# An antibody Fv against a helical face of a site-specific integrase

This site on a Microbacterium site-specific integrase posed a problem of mixed chemistry. Its helices set acidic and basic side chains beside leucines and aromatic rings, and its glycines left stretches of backbone exposed. A binder had to cover nonpolar surface without stranding the polar groups nearby.

Target sequence: MQLDRALDTYLRHVTIERGLSAHTVAAYRRDLGPYRQWLTGRGIDDSTQVTPALVTEFIAERAASDPPPAATSLARLQSSVRGCTGSSSSKASTPSTRRRT

Starting Fv: VH: QVQLVQSGAEMKKPGSSVKVSCKASGGTSTSQRMDWVRQAPGQGLEWMGGIVPLLEITKYAEKFQGRLTITADRATNTAYMELSSLRFEDTAIYYCARAYFRGGYITGLKYWGQGTLVTVSS VL: DIVMTQSPLSLPVTPGEPASISCRSNQSYGFFDGIDYLNWYLQRPGQSPQVLIYFVSKRYPGVPDRFSGSGSGTDFTLKISRVEAEDVGVYYCMQRHLSRLTFGPGTKVDIK

Predicted structure:
């Protein structure tokens, strides 16, 4: 799936299940902005190209940024990125799908 | 600081191929993408494609799909483009350029090579 | 495919006066984070291009504050509040969609 569509699908899914306001959804979208930017800058335009190693590298890079994010912001980002990657990924074709997540 | 040095000018005949090199030095990360942009005489800039050497991911503008091959040698910090089935309209200066990340964001093509003139004539 | 246009294609200017360059795309990109990935570049005569503006309006370090960018969606503008002799060259807008780049045709700015 095209990356932007996959991210939108994830946010829409979470929004419906948790009844989030448009203002809150916009904030989550902006929190995922650096993740999307980091991926597309590396030529990753399709969600099936995302690997666990890439996610780990992104999180490590964000944690080491200057200024570093607040611990609660980083934890939220980490949960969002891993959740988003899990719901959008079928790269292994093992029903990652079934990413048990 | 960061430098991109390209191979020298080339004279080519229609139907042949050209391979242009771009060597990076001065603290350039091998994980960052390298793009190729050409400029025909008196014309604008045209993005051709790019590579992320560490991930071995390539992207090609649709116009060049099938004729353009972009490769990299991480040991020498050198990227290459090869354009096949050359035509008169492929006469151009070919630039390599490198995007720069700030805070997880691409801010544009910050570093540019000096350009390589490729002339296609019979 | 994205098609970018610029207006005017040629812009003769008098030093000290303002200049304005328009850039348009044939479609508004759906951008996930609400950020328009539009750059402006200057190519001075005989030189490689250099980046001036990113994210529509953010000046790259070292770019004079007489340069400002604005716009959204499909319409973008670069303004030079007071043109100087060193501003001569060709100005290109460039839009990024995911990992792909598209340049506008360029606007040649020249002193009259």
């Amino acid at each position: 799936m095209q990356l932007d569509r996959a991210l939108d699908t994830y946010l829409r899914h979470v929004t419906i299940e948790r009844g989030l306001s448009a203002h809150t959804v916009a904030a989550y979208r902006r929190d995922l902005g650096p993740y999307r930017q980091w991926l597309t800058g590396r030529g990753i335009d399709d969600s099936t190209q995302v690997t666990p190693a890439l996610v780990t590298e992104f999180i490590a890079e964000r944690a080491a940024s200057d200024p570093p994010p607040a611990a609660t912001s980083l934890a939220r980002l980490q949960s969002s990125v891993r959740g988003c990657t899990g719901s959008s990924s079928s790269k292994a074709s093992t029903p990652s799908t079934r990413r048990r997540t | 600081q960061v430098q991109l040095v390209q191979s020298g000018a080339e004279m080519k005949k229609p139907g042949s191929s050209v391979k242009v090199s771009c060597k990076a030095s001065g603290g350039t990360s091998t994980s960052q993408r390298m793009d190729w942009v050409r400029q025909a005489p008196g014309q604008g800039l045209e993005w051709m494609g790019g590579i992320v050497p560490l991930l071995e991911i390539t992207k090609y503008a649709e116009k060049f799909q099938g004729r353009l091959t972009i490769t990299a040698d991480r040991a020498t910090n050198t990227a290459y483009m090869e354009l096949s089935s050359l035509r008169f309209e492929d006469t151009a200066i070919y630039y390599c350029a490198r995007a720069y990340f700030r805070g997880g964001y691409i801010t544009g093509l910050k570093y540019w090579g000096q350009g390589t003139l490729v002339t296609v004539s019979s | 495919d994205i098609v970018m246009t610029q207006s005017p294609l040629s812009l003769p200017v008098t030093p000290g006066e303002p200049a304005s360059i328009s850039c348009r795309s044939n479609q508004s990109y759906g951008f996930f984070d609400g950020i328009d990935y539009l750059n402006w570049y200057l190519q001075r005569p005989g030189q490689s291009p250099q980046v001036l503006i990113y994210f529509v309006s953010k000046r790259y370090p070292g770019v004079p504050d007489r340069f400002s960018g604005s716009g959204s969606g499909t319409d973008f503008t670069l303004k030079i509040s007071r043109v100087e002799a060193e501003d001569v060259g060709v100005y290109y807008c460039m839009q990024r969609h995911l990992s792909r780049l598209t340049f506008g045709p360029g606007t040649k700015v020249d002193i009259k």

All structures and outcomes here were computed, by predicting each complex and scoring its interface, and none was measured. Binder residues carry HC (heavy chain) or LC (light chain), while unprefixed residues belong to the target. Numbering is sequential along each chain. Each trial was compared with its parent, the best design up to that point.

## The third loops and the central helix

Trial 1 changed HC Gly104 to Asn, HC Ile106 to Arg and LC Leu98 to Ala. The glycine had grazed Pro34, Gln37 and Trp38, the isoleucine had rested on Gly41 with its backbone hydrogen-bonded to Gln37, and the leucine had touched Gln2, Thr40 and Asp45. The variant was far inferior by the score. It could not be placed reliably on the target, so contacts offered no explanation.

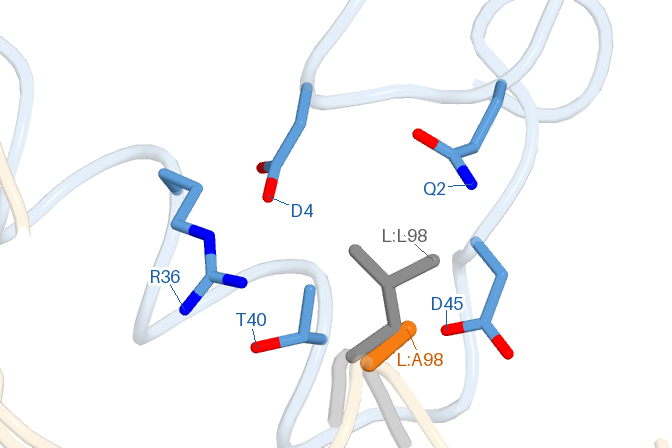
LC Leu98 to Ala, laid onto the parent's pose near Gln2, Thr40 and Asp45, with the old side chain gray, the new one orange and target residues blue. In every panel, a dashed line is a polar contact in that particular model; the description keeps to bonds found in a majority of the models.

Trial 2 paired HC Gly104 to Phe with LC Arg96 to Gln. The glycine had offered little contact, while the arginine had hydrogen-bonded to Gln37 and Thr40 close to the similarly charged Arg36. The pair was predicted to be beneficial and was carried forward. HC Phe104 lay against Pro34, Trp38, Phe58, Glu61 and Arg62, and LC Gln96 only brushed Gln37 and Thr40. Filling a partly aromatic hollow and easing charge repulsion could both have helped.

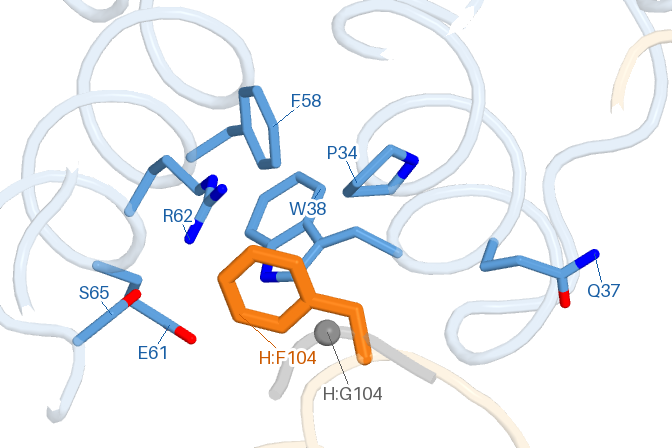
HC Gly104 to Phe among Pro34, Trp38, Phe58, Glu61 and Arg62.

Trial 3 combined HC Phe104 to Gly, in that hollow, with LC Phe31 to Asp and LC Ser99 to Thr. LC Phe31 had leaned on Arg36, and the serine had touched Gly43 and hydrogen-bonded to Asp45. By the score, this design was inferior. HC Gly104 left the hollow largely empty, LC Asp31 approached the acidic Asp4, and LC Thr99 kept a hydrogen bond to Asp45. Losing the ring from the hollow was a likely cost, though it was not tested alone.

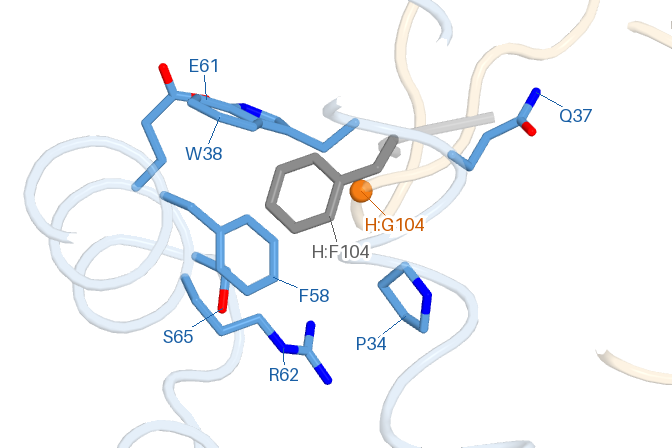
HC Phe104 to Gly beside Pro34, Trp38 and Phe58.

## The Gly43 loop and the leucine patch

Trial 4 made HC Gln32 to His, at a position without lasting contact, and LC Ser99 to Thr, beside Gly43 and Asp45. The prediction was neutral, and the parent stayed. The histidine found no partner. The threonine reached Ile44 and kept the side-chain hydrogen bond to Asp45 but lost the backbone one, while HC Lys59 let go of Gly43. Small gains and losses may have cancelled.

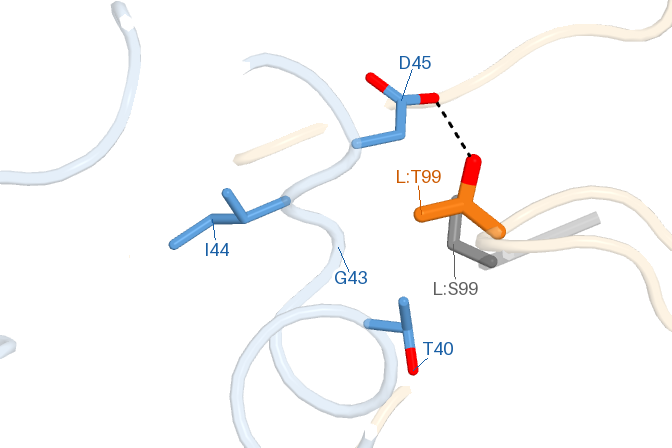
LC Ser99 to Thr next to Gly43, Ile44 and Asp45.

Trial 5 introduced LC Phe32 to Tyr and LC Tyr37 to Lys. The phenylalanine had covered a patch formed by Leu7, Leu11, Asp8 and Arg29, and the tyrosine had lain against Gln37 and hydrogen-bonded to it. These mutations were predicted to be strongly deleterious. No dependable pose emerged, so the cost of a hydroxyl among leucines, or of a positive charge near Arg36, remained conjecture.

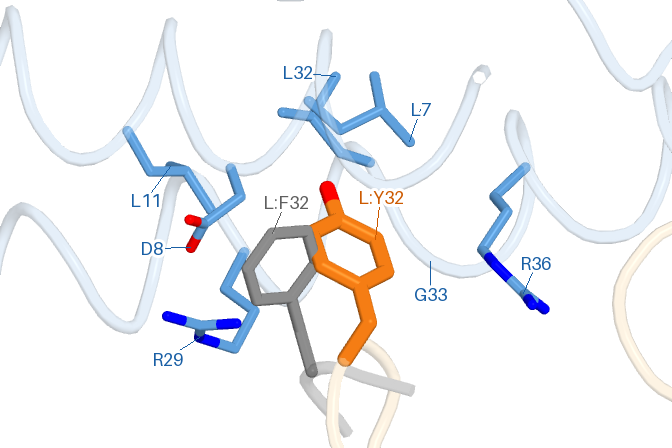
LC Phe32 to Tyr with Leu7, Asp8, Leu11 and Arg29.

Trial 6 brought together HC Ser31 to Lys, HC Val52 to Thr and LC Ser99 to Thr. HC Ser31 had lacked a steady partner, the valine had rested on Arg42, and LC Ser99 had contacted Gly43 and Asp45. Superior by the score, the variant became the parent. HC Lys31 formed a salt bridge with Glu57, HC Thr52 hydrogen-bonded to the backbone of Arg42 and Gly43, and HC Arg33 gained a backbone-to-backbone hydrogen bond with Gly41. Threonine resembles valine in shape but offers a hydroxyl to exposed backbone. Because LC Thr99 made the same contacts as in the neutral trial 4, the HC mutations were the likelier contributors.

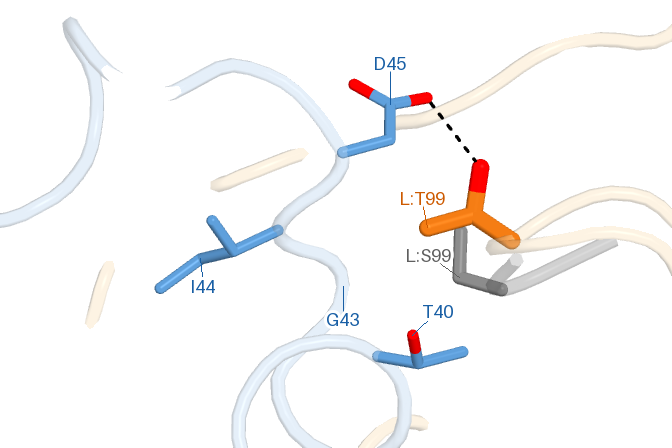
LC Ser99 to Thr alongside Thr40, Gly43, Ile44 and Asp45.

Trial 7 tested HC Thr52 to Ile, LC Phe31 to Arg and LC Asp33 to Gly. The threonine had held the backbone of Arg42 and Gly43, the phenylalanine had skimmed Asp8, and the aspartate had lightly met Arg29, Gly33 and Arg36. The result was far inferior by the score, with a pose too uncertain to read. Removing the hydroxyl may have hurt, as may making the LC loop more positive near target arginines.

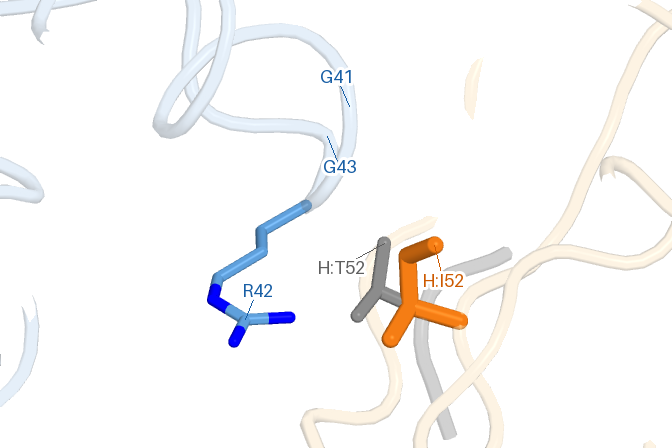
HC Thr52 to Ile near Gly41, Arg42 and Gly43.

Trial 8 replaced two rings, through HC Phe101 to Gly and LC Phe32 to Leu. The first had covered Gly41, and the second Leu7, Leu11, Arg29, Leu32 and Arg36. The combination was predicted to be deleterious. HC Gly101 made no stable contact, and LC Leu32 lost the target's Leu32 and Arg36, although its backbone hydrogen-bonded to Arg29. Reduced nonpolar coverage probably outweighed the new hydrogen bonds, including those from LC Tyr29 to Asp4 and Arg36.

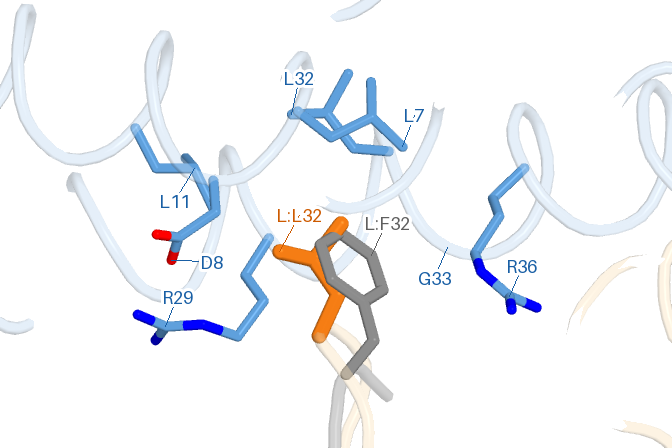
LC Phe32 to Leu facing the target's Leu7, Leu11, Arg29 and Leu32.

Trial 9 changed HC Arg33 to Met and LC Leu98 to Gly. The arginine had touched Gly41 and bonded to its backbone, while the leucine had lain against Gln2, Leu3, Asp4 and Asp45. The score placed this variant as far inferior. Both new residues made only glancing contacts, and the Fv shifted, losing the salt bridges to Glu57 and Asp45. One or both original residues may have helped set the binder's orientation.

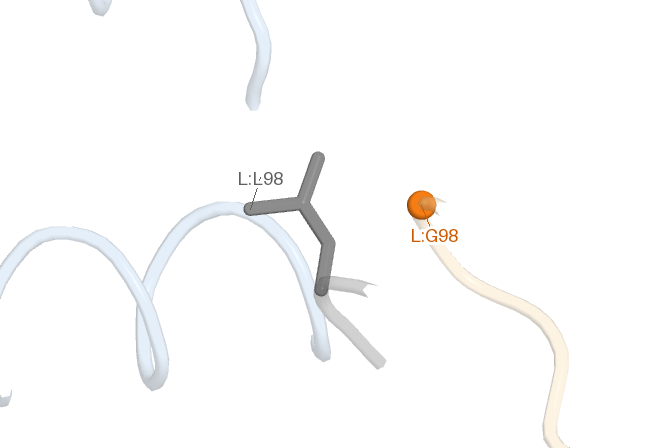
LC Leu98 to Gly, with the parent laid onto the variant's pose.

Trial 10 comprised HC Ile57 to His, HC Tyr105 to Trp and LC Phe32 to Tyr. The isoleucine had touched Gly43 and Ile44, the tyrosine Gly33, Pro34 and Gln37, and the phenylalanine the leucine patch. The predicted effect was deleterious. HC His57 contacted Gln49 instead, while HC Trp105 kept the tyrosine's partners. LC Tyr32 hydrogen-bonded to Asp8 but left the leucines. An exposed hydrogen bond competes with water, so it may have been poor compensation for lost nonpolar contact.

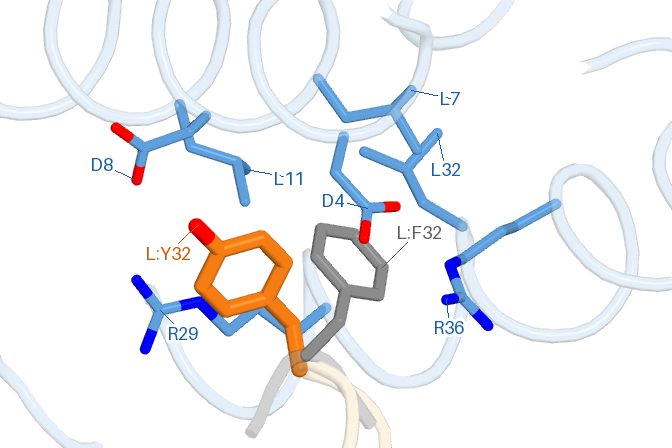
LC Phe32 to Tyr near Leu7, Asp8, Leu11 and Arg29.

## The HC third loop and its surroundings

Trial 11 made HC Phe104 to Leu, LC Leu98 to Val and LC Thr99 to Ile. The old residues had, respectively, filled the hollow, spanned the target's N-terminus and Asp45, and hydrogen-bonded to Asp45. This set was inferior by the score. HC Leu104 no longer reached Trp38 or Glu61, LC Val98 merely grazed Arg36, and LC Ile99 kept its neighbors without the hydrogen bond. Each modest mutation gave something up, and any could have contributed.

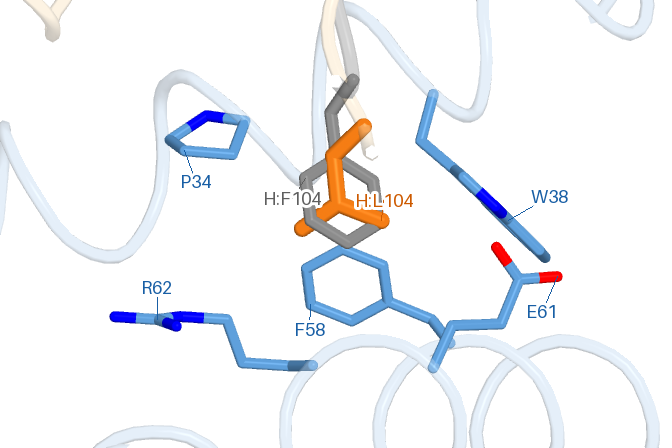
HC Phe104 to Leu among Pro34, Trp38, Phe58, Glu61 and Arg62.

Trial 12 joined HC Tyr100 to Gly with LC Phe31 to Asp. The tyrosine had made no persistent target contact, and the phenylalanine had just reached Asp8. The mutations were predicted to be beneficial, and both entered the parent. Neither new residue steadily touched the target, so direct contacts did not explain the gain. HC Ile106 gained a backbone hydrogen bond to Gln37, perhaps because its loop settled differently.

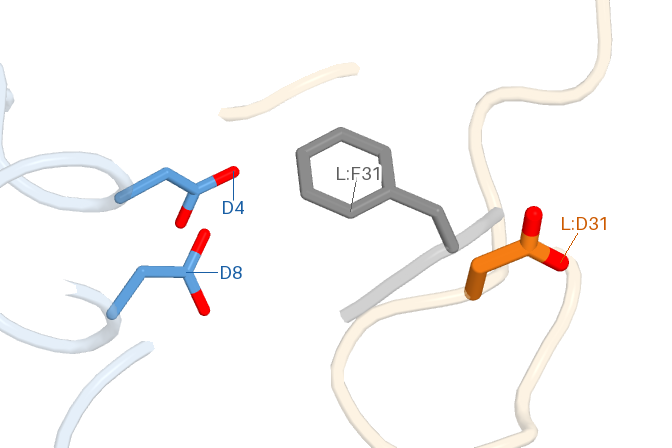
LC Phe31 to Asp, shown with Asp4 and Asp8.

Trial 13 tested HC Leu55 to Phe and HC Tyr105 to Glu. The leucine had brushed Arg42 and Ile44, and the tyrosine had covered Gly33, Pro34 and Gln37. The design proved inferior by the score. HC Phe55 settled against Arg42 and Leu54, but HC Glu105 scarcely reached Gln37, and HC Ile106 lost Thr40 and Gly41. A flat ring probably suited the glycine and proline surface better than a carboxylate, which favors water.

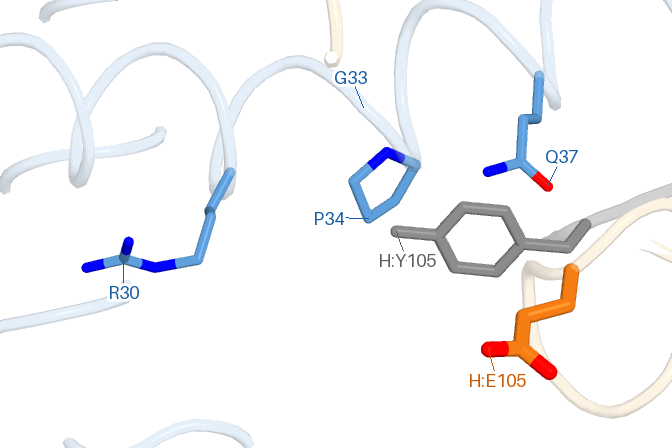
HC Tyr105 to Glu over Gly33, Pro34 and Gln37.

## The LC loops around Arg36 and Asp4

Trial 14 changed LC Phe32 to Glu and LC Asp33 to Ala. The ring had contacted Leu7, Leu11, Leu32 and Arg36, and the aspartate had sat against Gly33. Together they were predicted to be deleterious. LC Glu32 formed a salt bridge with Arg36 and a backbone hydrogen bond to Arg29 but lost Leu7 and Leu32, while LC Ala33 left Gly33. Charge pairing apparently did not repay the lost packing.

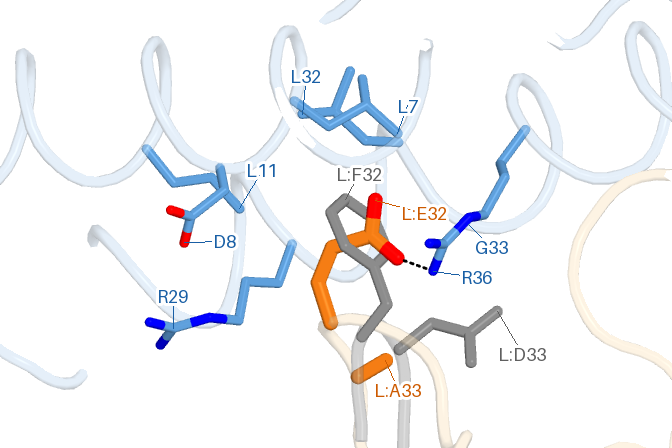
LC Phe32 to Glu and LC Asp33 to Ala near Leu7, Leu11, Arg29 and Arg36.

Trial 15 paired LC Tyr37 to Glu with LC Leu98 to Gly. The tyrosine had rested on Gln37, and the leucine on Gln2, Asp4, Arg36 and Asp45. By the score, the pair was inferior. LC Glu37 made a salt bridge with Arg36 and hydrogen-bonded to Gln37, whereas LC Gly98 only skimmed Thr40. The space the leucine vacated may have cost more than those polar contacts returned.

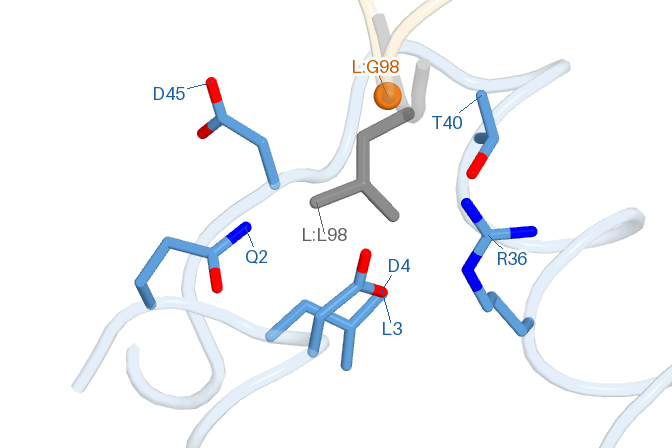
LC Leu98 to Gly amid Gln2, Asp4, Arg36, Thr40 and Asp45.

Trial 16 introduced HC Ile57 to Tyr and LC Leu98 to Lys. The isoleucine had covered Gly43 and Ile44, and the leucine had held the contacts just described. The prediction was strongly deleterious. HC Tyr57 kept Ile44 and hydrogen-bonded to the backbone of Gln49 but left Gly43. LC Lys98 formed a salt bridge with Asp4 while giving up Arg36 and Asp45, and HC Ile106 lost its bond to Gln37. Partly burying a charge near Arg36 may have been costly, as may accommodating the larger ring.

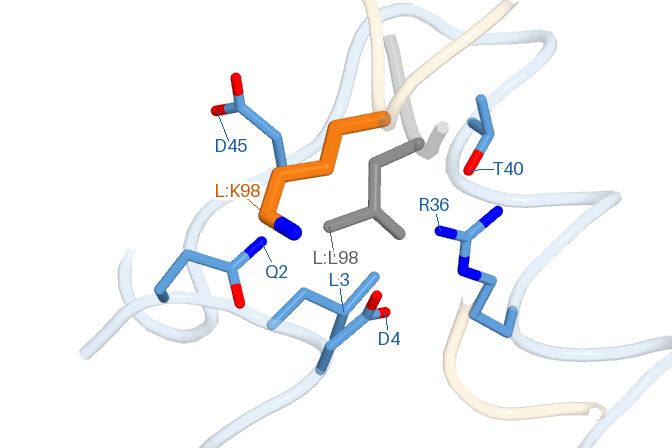
LC Leu98 to Lys amid Gln2, Asp4, Arg36 and Asp45.

Trial 17 combined HC Phe104 to Pro, LC Phe32 to Glu and LC Asp33 to Ser. The old residues had contacted the hollow, the leucine patch and Gly33, respectively. The variant was far inferior by the score. HC Pro104 retained Pro34 and Trp38 but lost Phe58, Glu61 and Arg62. LC Glu32 left the leucines and approached the like-charged Asp4, and LC Ser33 grazed Arg29 and Arg30. Uncovering both nonpolar sites at once plausibly accounted for the large drop.

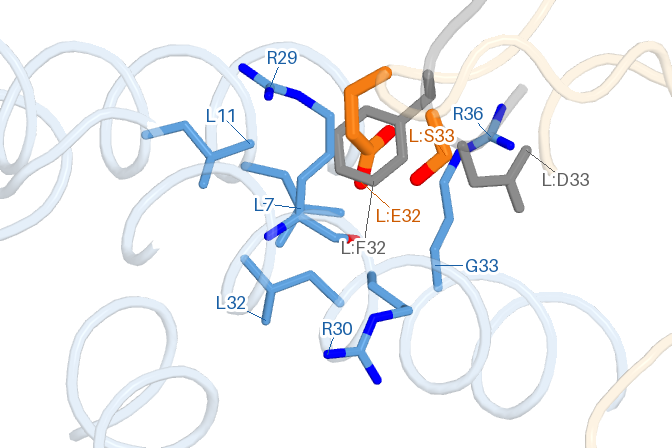
LC Phe32 to Glu and LC Asp33 to Ser near Leu7, Leu11, Arg29 and Arg30.

## The whole interface

The best design came from trial 12 and was far superior to the start by the score, with a confidently predicted interface. It carried HC Ser31 to Lys, HC Val52 to Thr, HC Tyr100 to Gly, HC Gly104 to Phe, LC Phe31 to Asp, LC Arg96 to Gln and LC Ser99 to Thr.

Final Fv: VH: QVQLVQSGAEMKKPGSSVKVSCKASGGTSTKQRMDWVRQAPGQGLEWMGGITPLLEITKYAEKFQGRLTITADRATNTAYMELSSLRFEDTAIYYCARAGFRGFYITGLKYWGQGTLVTVSS VL: DIVMTQSPLSLPVTPGEPASISCRSNQSYGDFDGIDYLNWYLQRPGQSPQVLIYFVSKRYPGVPDRFSGSGSGTDFTLKISRVEAEDVGVYYCMQQHLTRLTFGPGTKVDIK

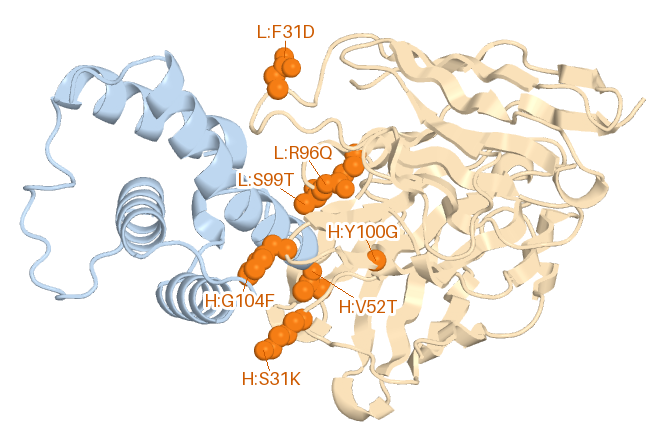
The final complex, with the target pale blue, the binder pale orange and side chains that differ from the start as orange spheres.

Mutations always came in groups, so preferences at single positions remained inferences. The predictions favored phenylalanine at HC 104, in the hollow by Trp38 and Phe58, and at LC 32, on the leucine patch. They also favored keeping rings at HC 101 and HC 105, over Gly41 and Pro34, and the aliphatic HC Ile57, HC Ile106 and LC Leu98.

Around that packing, the favored designs placed small hydroxyl-bearing residues at HC 52 and LC 99, for the Arg42 backbone and Asp45. Lysines at HC 31 and HC 59 paired with Glu57 and Asp45, the HC Arg33 backbone met Gly41, and a neutral glutamine at LC 96 bonded to Gln37.

The predictions disfavored shrinking the main nonpolar side chains or trading them for polar and charged ones, even when a new salt bridge appeared. They favored polar contacts added where the existing packing could stay largely intact.